# Side-Chain Changes in a Minibinder for a STAS/SEC14 Domain-Containing Protein

The target was a STAS/SEC14 domain-containing protein from Cytophagales.

Target sequence: METHKIVTKKGMIYYEESLNALVALWNDRFMLQGEYRETMEQVLELMKSTGASSFITDVRTSKVLSRDQQEYQINEMFPKFIRAGLKRSAYVVPKDVFVQSAIGRAEQELRKYVDVQKFKDLESAKDWVREESIRETQEANNKPEGTDTE

Starting minibinder, the first template: SERARRLTRRMEEAADAIIKADPEEAVRIARITITALKAVQREIDFDDPDFDPDVRELIALVIDWSEQVVEAAQ

In silico complex, binder last:
């Protein structure tokens, strides 16, 4: 799909070009395993087609995830995203959320492989991603600009 | 079925209440939710026409999630 977004009954994921990031905004909804897997495969394709290297997930409230869904995240989803180029993941947690910290096994596993940070609002998460994107661009510009072919 | 729709709405309400509550209240609601949903599972025959496979998976999902909430307090 060449669109910049995925819209479902359960939420929206869009590409923010200025950040080279995907932004996921989830409704307060359950997702059954088949639905979750299908949605994440669409997100993976969006990451590949846009070249996004950052993922911002607004988890203020929303996903009720079983242990099996977390195992899917750890064993299948995260490795695919990392191979596709994921370098950083921002989680928006707007308050001290007992429930989110209590069941954050998948987040802790992801932290072993990519830069994972928590933020209290979406603006802060976007600022962080923007700053990291600028740093990467500056590192790339330390090399000669003789490789741009069209 | 109406029975399944009503249960689904009640599970959504329970999840919302758990998420919004402070830790002690969240655990209390989670324990009640686990007990109620396990009772529903015991009452549902494996071929009950009111509860299709998606609803049964949702019940199991909410039980599992509520158990994680309780475990986190310990």
């Amino acid at each position: 799909m060449e669109t910049h977004k995925i819209v479902t009954k359960k939420g929206m994921i869009y590409y923010e070009e200025s950040l080279n990031a995907l932004v996921a905004l989830w409704n307060d909804r359950f997702m059954l395993q088949g639905e979750y897997r299908e949605t994440m495969e669409q997100v993976l394709e969006l990451m590949k087609s846009t070249g996004a290297s950052s993922f911002i997930t607004d988890v203020r409230t929303s996903k009720v995830l079983s242990r099996d869904q977390q195992e899917y995240q750890i064993n299948e989803m995260f490795p695919k995203f990392i191979r596709a180029g994921l370098k950083r993941s921002a989680y928006v947690v707007p308050k001290d959320v007992f429930v989110q910290s209590a069941i954050g096994r998948a987040e802790q596993e992801l932290r072993k492989y990519v830069d994972v940070q928590k933020f209290k609002d979406l603006e802060s998460a976007k600022d962080w991603v923007r700053e990291e994107s600028i740093r990467e661009t500056q590192e790339a510009n330390n090399k000669p600009e003789g490789t741009d072919t069209e | 079925s109406e029975r399944a729709r009503r249960l689904t709405r009640r599970m959504e309400e329970a999840a919302d209440a758990i998420i919004k509550a402070d830790p002690e209240e969240a655990v209390r609601i989670a324990r009640i939710t686990i007990t109620a949903l396990k009772a529903v599972q015991r009452e549902i025959d494996f071929d009950d026409p009111d509860f299709d496979p998606d609803v049964r998976e949702l019940i199991a999902l909410v039980i599992d999630w509520s158990e994680q909430v309780v475990e986190a307090a310990q």

Every structure and every binding outcome below was computed; no laboratory measurement of affinity supports any of them.

## Glu12Tyr + Asp47Asn

Predicted affinity after Glu12Tyr + Asp47Asn stood above that of the template. Residue 12 sits on the binder's first helix, where Glu12 had lain against the target's Phe30. Tyr12 kept that contact and added a hydrogen bond to the target's Asp28. An aromatic ring probably suits Phe30 better than a charged carboxylate does. Residue 47, on helix 2, had no steady target contact before or after, so its share in the result is unclear. Nearby, the binder's Ile19 also came to rest on the target's Ser62. Both changes were carried into the new template.

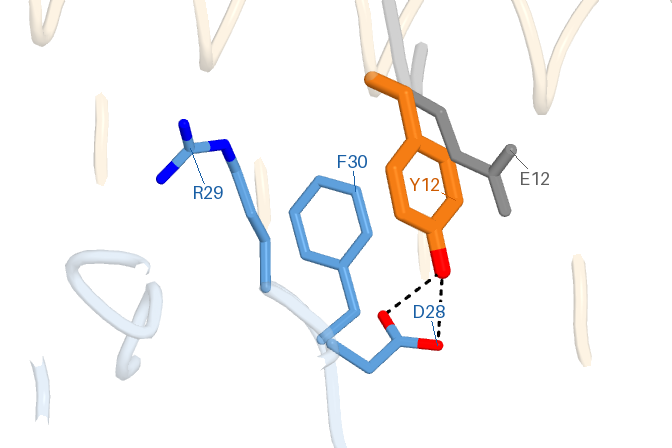
Glu12Tyr beside the target's Asp28, Arg29 and Phe30, with the old side chain in gray, the new one in orange and the target's residues in blue. In every panel, a dashed line is a polar contact in that particular model; the text counts only contacts that most of the models share.

## Ile19Tyr + Ala26Leu + Val62Trp

In this binder, Ile19Tyr + Ala26Leu + Val62Trp was predicted to reduce binding, and by a large margin. In the template, Ile19 on helix 1 touched the target's Arg29 and Ser62, Ala26 on helix 2 met Phe98, and Val62 on helix 3 lay against Phe30. The model could not place this variant reliably on the target, so its new contacts are unknown. All three changes added bulk, which may have been more than the interface could take. The template stayed as it was.

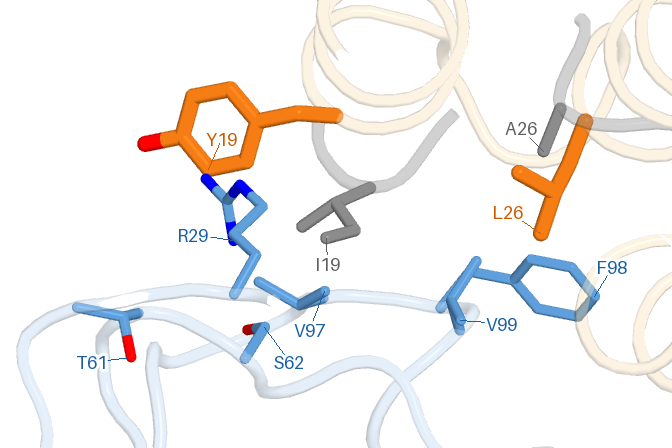
Ile19Tyr and Ala26Leu, laid onto the template's pose, near the target's Arg29, Ser62 and Phe98.

## Asp16Ile + Leu61Ile + Gln68Asn

In silico, the affinity of the Asp16Ile + Leu61Ile + Gln68Asn variant declined sharply relative to the template. Asp16, on helix 1, had formed a salt bridge with the target's Arg29. On helix 3, Leu61 had rested on Phe30 and Val64, while Gln68 had hydrogen-bonded to Gln70 and to the backbone of Leu65. No dependable pose emerged for the variant. Uncharged isoleucine could not have replaced the salt bridge of Asp16, which may be part of the reason, but the three changes cannot be separated. None was kept.

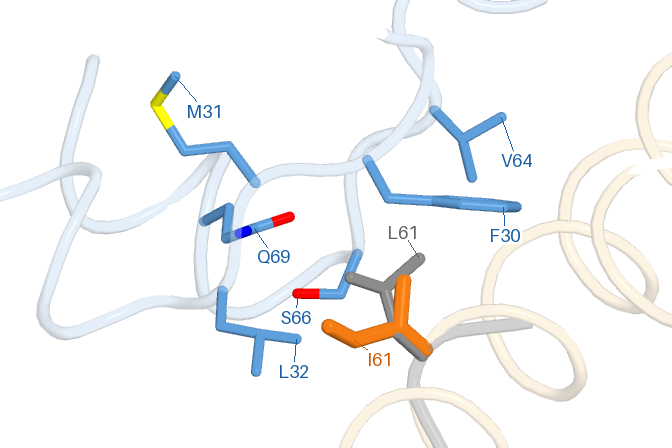
Leu61Ile, laid onto the template's pose, near the target's Phe30, Leu32 and Val64.

## Ile19Gln + Asp22Pro + Trp65Asn

Judged against the template, the Ile19Gln + Asp22Pro + Trp65Asn variant's predicted hold on the target was firmer. Ile19 had only touched Arg29 and Ser62. Gln19 hydrogen-bonded to the target's Lys63 and to the backbone of Ser62, and this polar side chain probably suited those partners better than a greasy one. On helix 3, Trp65 gave up Val64 and Val99, while the smaller Asn65 lay against Phe30. Residue 22, in a loop, had no steady target contact either way.

The neighbors adjusted too. Tyr12 exchanged its Asp28 hydrogen bond for one to the backbone of Phe30 and also touched Arg29, Ala15 met Lys63, and Asp16 lost its salt bridge with Arg29. No single change can claim the gain. All three joined the template.

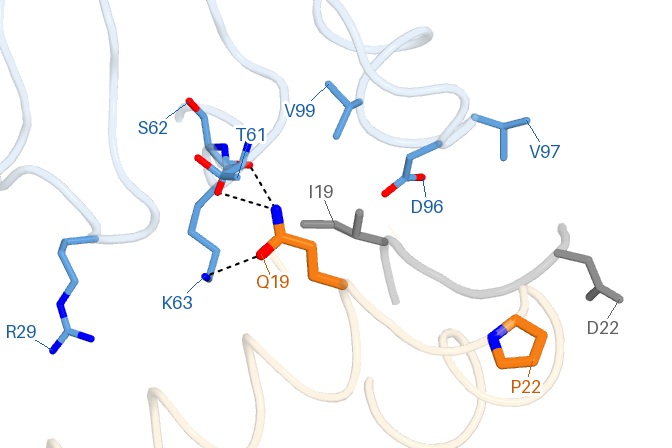
Ile19Gln and Asp22Pro near the target's Arg29, Ser62 and Lys63.

## Tyr12Arg + Asn65Trp

Here Tyr12Arg + Asn65Trp was examined, the second change restoring an earlier tryptophan. Binding to the target was predicted to be diminished by the pair. Arg12 formed a salt bridge with the target's Asp28 and still touched Phe30, but the hydrogen bond to the Phe30 backbone and the contact with Arg29 were gone. Trp65 left Phe30 for Val64, Val99 and Ile103. Asp16 switched its salt bridge from Lys63 to Arg29, and Ala15 lost Lys63. The new salt bridge at residue 12 was apparently not enough to make up for what was lost. The template kept Tyr12 and Asn65.

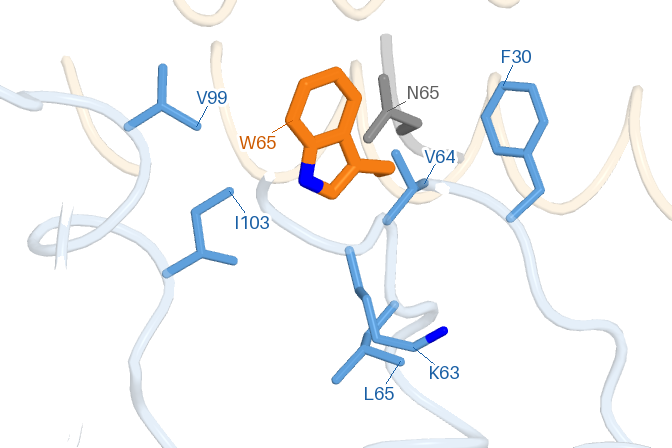
Asn65Trp near the target's Phe30, Val64, Val99 and Ile103.

## Ala15Glu + Ala72Tyr

On the matter of Ala15Glu + Ala72Tyr, predicted binding suffered. Glu15, on helix 1, still lay against the target's Phe30 and Lys63, as the alanine had. Near the end of helix 3, Tyr72 moved from Phe98 to Ser101. Elsewhere, Asp16 lost its salt bridge with Lys63 and Gln68 lost a hydrogen bond to Arg105. Those lost polar contacts may account for the decline, though the design does not show which change was responsible. Both alanines remained in the template.

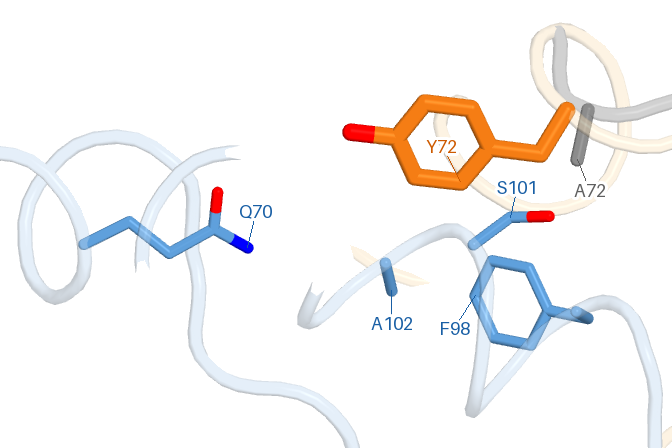
Ala72Tyr near the target's Phe98, Ser101 and Ala102.

## Asp16Gln + Leu58Asp

Predicted affinity after Asp16Gln + Leu58Asp stood far below that of the template. Asp16 had an awkward setting, close to the like-charged Asp28 of the target but salt-bridged to Lys63. Leu58, on helix 3, had rested on Phe30. The variant's position on the target could not be modelled with confidence. A charged aspartate is a poor match for the greasy ring of Phe30, a likely contributor to the loss. The template did not change.

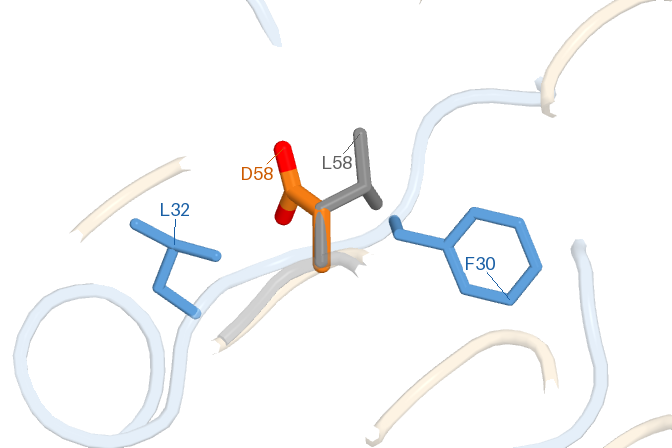
Leu58Asp, laid onto the template's pose, near the target's Phe30 and Leu32.

## Tyr12Asp + Pro23Ile

In this binder, Tyr12Asp + Pro23Ile was predicted to reduce binding. Tyr12 had touched the target's Arg29 and Phe30 and hydrogen-bonded to the Phe30 backbone; Asp12 had no steady contact at all. Pro23, at helix 2, had made only a marginal contact with Phe98, and Ile23 lost even that. The salt bridge between Asp16 and Lys63 disappeared as well. Losing the aromatic ring beside Phe30 is the most apparent cost, but the changes were tested together. Neither was carried forward.

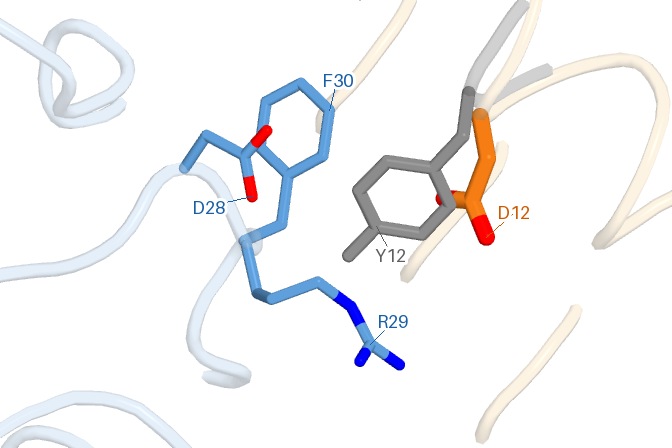
Tyr12Asp near the target's Asp28, Arg29 and Phe30.

## Tyr12Arg + Pro23Tyr + Asp54Asn

In silico, the affinity of the Tyr12Arg + Pro23Tyr + Asp54Asn variant declined greatly relative to the template. Arg12 again paired with the target's Asp28 and touched Phe30, without the hydrogen bond to the Phe30 backbone. Tyr23 found no steady partner, and Asn54, on helix 3, stayed against Leu32 just as Asp54 had. The whole pose shifted, and Ala15 lost both Phe30 and Lys63. These contacts do not fully explain so large a drop. The template stood.

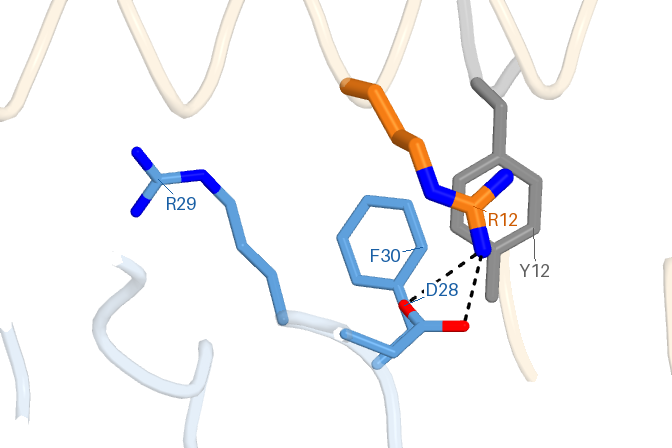
Tyr12Arg near the target's Asp28, Arg29 and Phe30.

## Ala26Phe + Leu61Trp + Asp64Pro

Judged against the template, the Ala26Phe + Leu61Trp + Asp64Pro variant's predicted hold on the target was much looser. Ala26 had only grazed Phe98. Leu61 had rested on Phe30 and Leu32, and Asp64 had held the target's Arg67 through a salt bridge and a hydrogen bond to its backbone. The variant had no trustworthy pose to compare. Proline tends to disrupt a helix and cannot replace aspartate's charge, so Asp64Pro is a plausible culprit, though not an isolated one. All three changes were dropped.

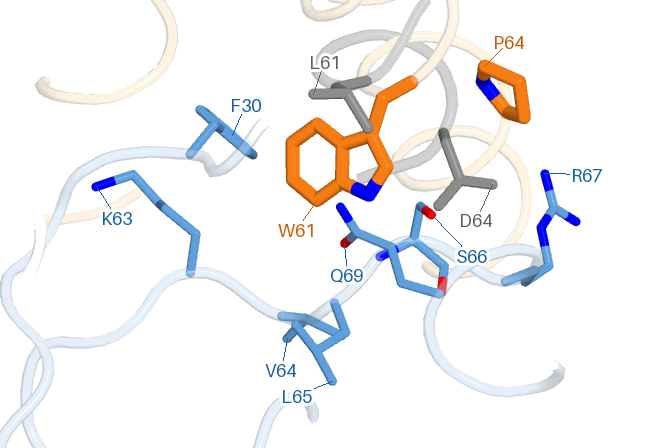
Leu61Trp and Asp64Pro, laid onto the template's pose, near the target's Phe30, Ser66 and Arg67.

## Ala26Lys + Gln68Leu

Here Ala26Lys + Gln68Leu was examined. Binding to the target was predicted to be strongly diminished by the pair. Lys26 gained a salt bridge with the target's Asp96 and a fuller contact with Phe98. Leu68 still touched Arg67 but lost the hydrogen bonds that Gln68 had made to Gln70, Arg105 and the backbone of Leu65. Gln19 also lost its bond to the Ser62 backbone. Leucine's side chain cannot hydrogen-bond, which probably cost more than Lys26 brought in. Ala26 and Gln68 stayed.

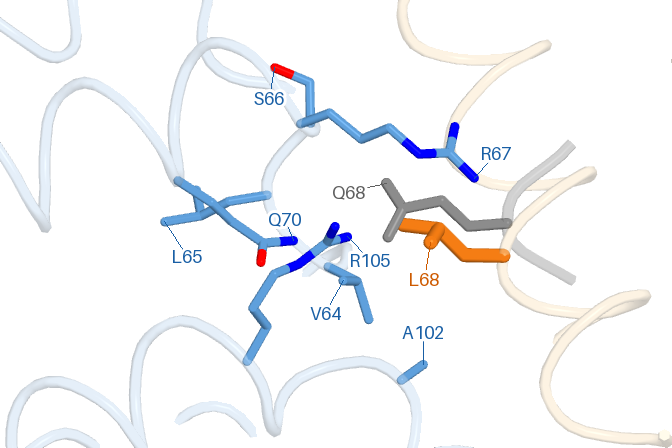
Gln68Leu near the target's Leu65, Arg67, Gln70 and Arg105.

## Asp54Phe + Glu67Arg + Gln68Leu

On the matter of Asp54Phe + Glu67Arg + Gln68Leu, predicted binding suffered badly. Asp54 had lain against Leu32, the binder's Glu67 had formed a salt bridge with the target's Arg67, and Gln68 had supplied its hydrogen bonds. No reliable pose was available for the variant. Arginine at binder position 67 would have put like charges together where opposite ones had met, a probable part of the penalty. The template was left alone.

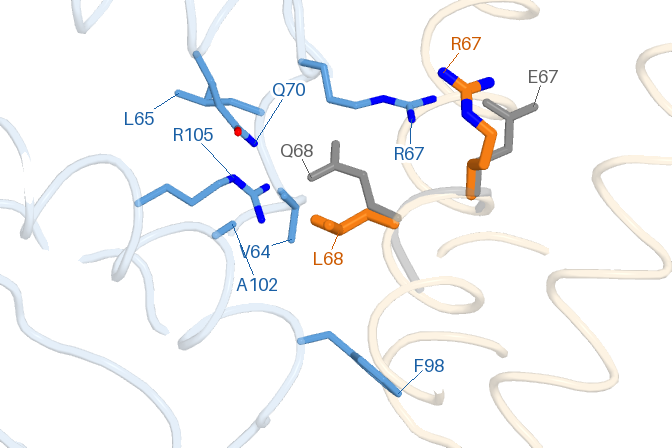
Gln68Leu and Glu67Arg, laid onto the template's pose, near the target's Leu65, Arg67 and Gln70.

## Tyr12His + Gln19Ser + Leu61Val

Predicted affinity after Tyr12His + Gln19Ser + Leu61Val stood far below that of the template. His12 kept Phe30 but lost Arg29 and the hydrogen bond to the Phe30 backbone. Ser19 made no steady contact, where Gln19 had bonded to Lys63 and the Ser62 backbone. Val61 held Phe30 but lost Leu32, which Leu58 picked up. The salt bridge from Asp16 to Lys63 also went. All three new side chains were smaller, and probably reached less of the target. None was kept.

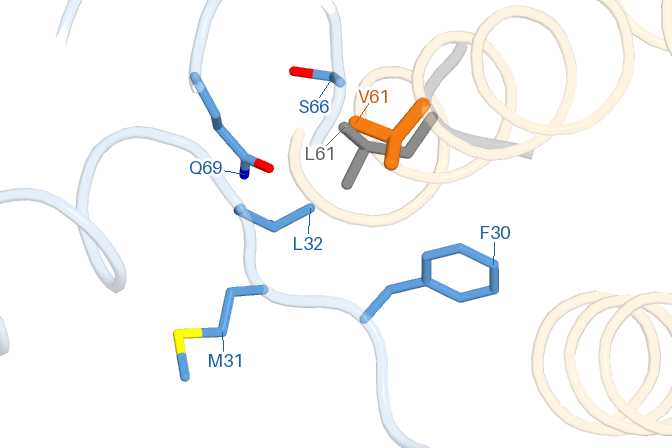
Leu61Val near the target's Phe30, Leu32 and Ser66.

## Val27Ala + Arg28Glu + Val69Ala

In this binder, Val27Ala + Arg28Glu + Val69Ala was predicted to boost binding. Val27, on helix 2, had barely met the target's Phe98, and Val69, on helix 3, had rested on it; neither alanine touched it steadily. Residue 28 had no steady contact before or after. Ala72 also left Phe98, and Gln68 lost its bond to Arg105. The contacts, which only shrank, do not explain the gain. All three changes entered the template.

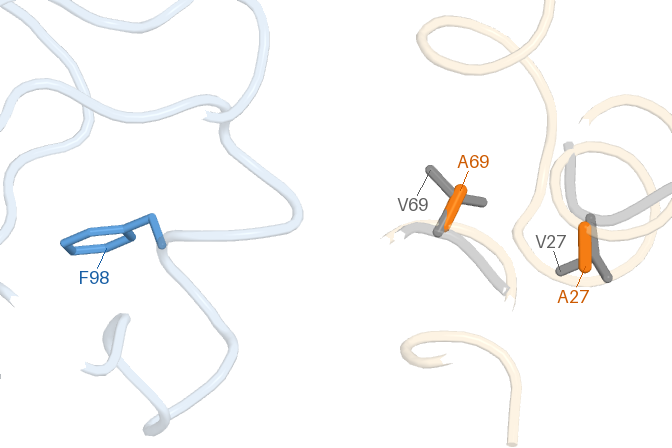
Val69Ala and Val27Ala near the target's Phe98.

## Tyr12Asn + Ala15Val + Glu67Gln

In silico, the affinity of the Tyr12Asn + Ala15Val + Glu67Gln variant declined steeply relative to the template. Tyr12 and Ala15 had both lain against Phe30, and Glu67 had been salt-bridged to the target's Arg67. The variant's pose was too uncertain to read. Neutral glutamine could not have kept that salt bridge, one likely cost among three combined changes. The template was retained.

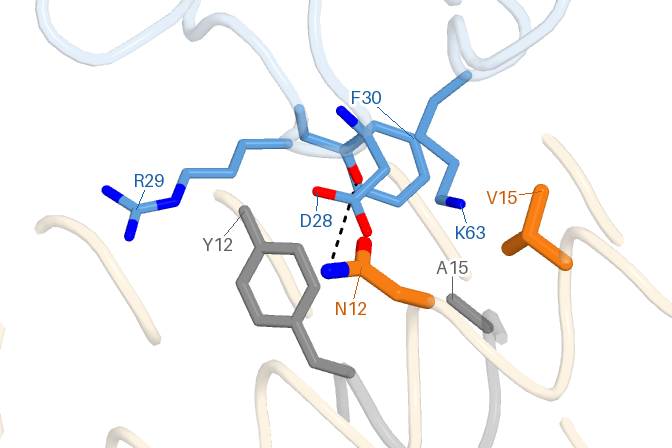
Tyr12Asn and Ala15Val near the target's Arg29, Phe30 and Lys63.

## Tyr12Lys + Gln19Trp + Leu61Gly

Judged against the template, the Tyr12Lys + Gln19Trp + Leu61Gly variant's predicted hold on the target was far looser. By now Gln19 bonded to Lys63 and to the backbones of Thr61 and Ser62, while Leu61 lay on Phe30 and Leu32. Modelling gave no firm placement for the replacements. Glycine has no side chain to cover those greasy residues, which may have contributed. The changes were set aside.

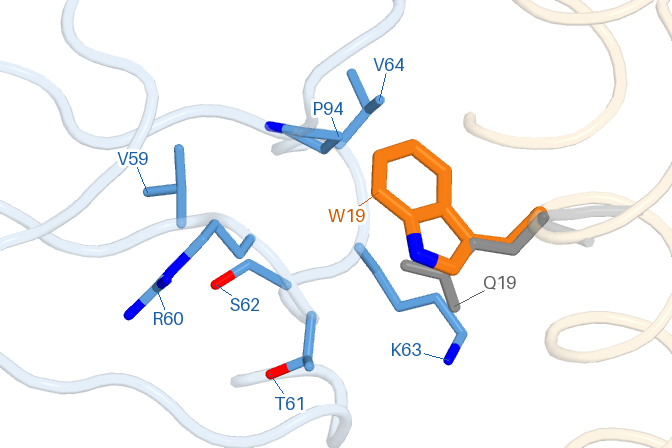
Gln19Trp, laid onto the template's pose, near the target's Thr61, Ser62 and Lys63.

## Gln19Arg + Gln68Met + Glu71Ala

Here Gln19Arg + Gln68Met + Glu71Ala was examined. Binding to the target was predicted to be severely diminished by the set. The template's Gln19 and Gln68 each supplied hydrogen bonds, and Glu71, late in helix 3, formed a salt bridge with the target's Arg67. No confident arrangement was found for the variant. Alanine carries no charge to hold Arg67, a plausible share of the loss. The template stayed in place.

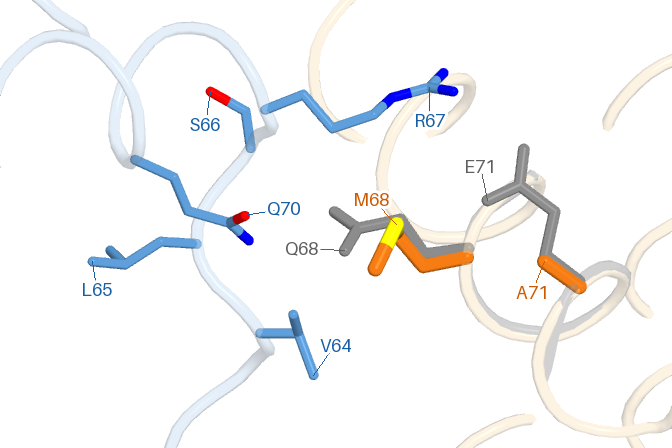
Gln68Met and Glu71Ala, laid onto the template's pose, near the target's Leu65, Arg67 and Gln70.

## The final design

The best design overall was the template formed by Val27Ala + Arg28Glu + Val69Ala, which also carried Glu12Tyr, Asp47Asn, Ile19Gln, Asp22Pro and Trp65Asn. Its predicted affinity was far better than that of the starting minibinder.

Final sequence: SERARRLTRRMYEAADAIQKAPPEEAAEIARITITALKAVQREIDFNDPDFDPDVRELIALVIDNSEQAVEAAQ

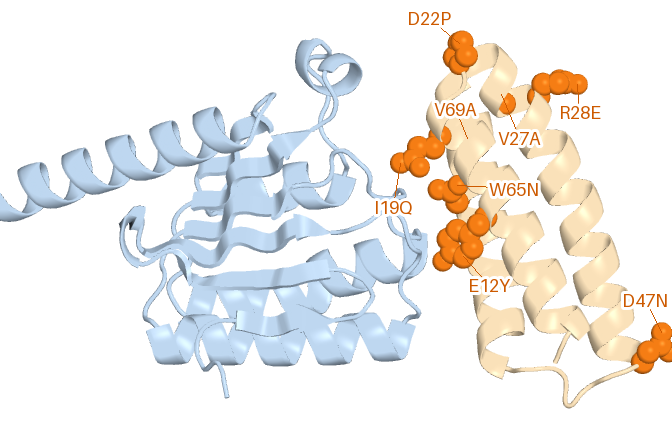
The whole final complex, with the target in pale blue, the binder in pale orange and the side chains that differ from the start as orange spheres.

## What this target wants from a binder

The predictions favored a greasy center around the target's Phe30 and Leu32. Binder residues Leu58, Leu61 and Val62 supplied it, and each replacement tried there came with a large predicted loss, always alongside other changes. Tyrosine was the best residue found at position 12. Arginine, lysine, aspartate, asparagine and histidine all fared worse there, also in company, so a salt bridge to Asp28 or contact with Phe30 alone did not appear sufficient. At position 15, small alanine was favored over glutamate and valine.

Around this center, the predictions favored matched polar groups. Gln19 suited Lys63 and the nearby backbone, and Asp16 suited Lys63 despite its closeness to Asp28. On helix 3, Asp64, Glu67 and Glu71 faced the target's Arg67, where acidic side chains were favored over the proline, arginine, glutamine and alanine tried. Gln68 fared better than asparagine, leucine or methionine. Glu57, beside Leu32 and bonded to the Gln33 backbone, was never varied, so its importance remains untested.

The predictions gave little reason to build toward Phe98. Larger side chains at position 26 came with large losses, and trimming positions 27 and 69 to alanine accompanied a gain, though never in isolation. The things to avoid, then, are charge against Phe30, lost or reversed charge opposite Arg67, and greasy replacements for the hydrogen-bonding glutamines. Because nearly every lesson comes from combined changes, each is best treated as a hypothesis to test one residue at a time.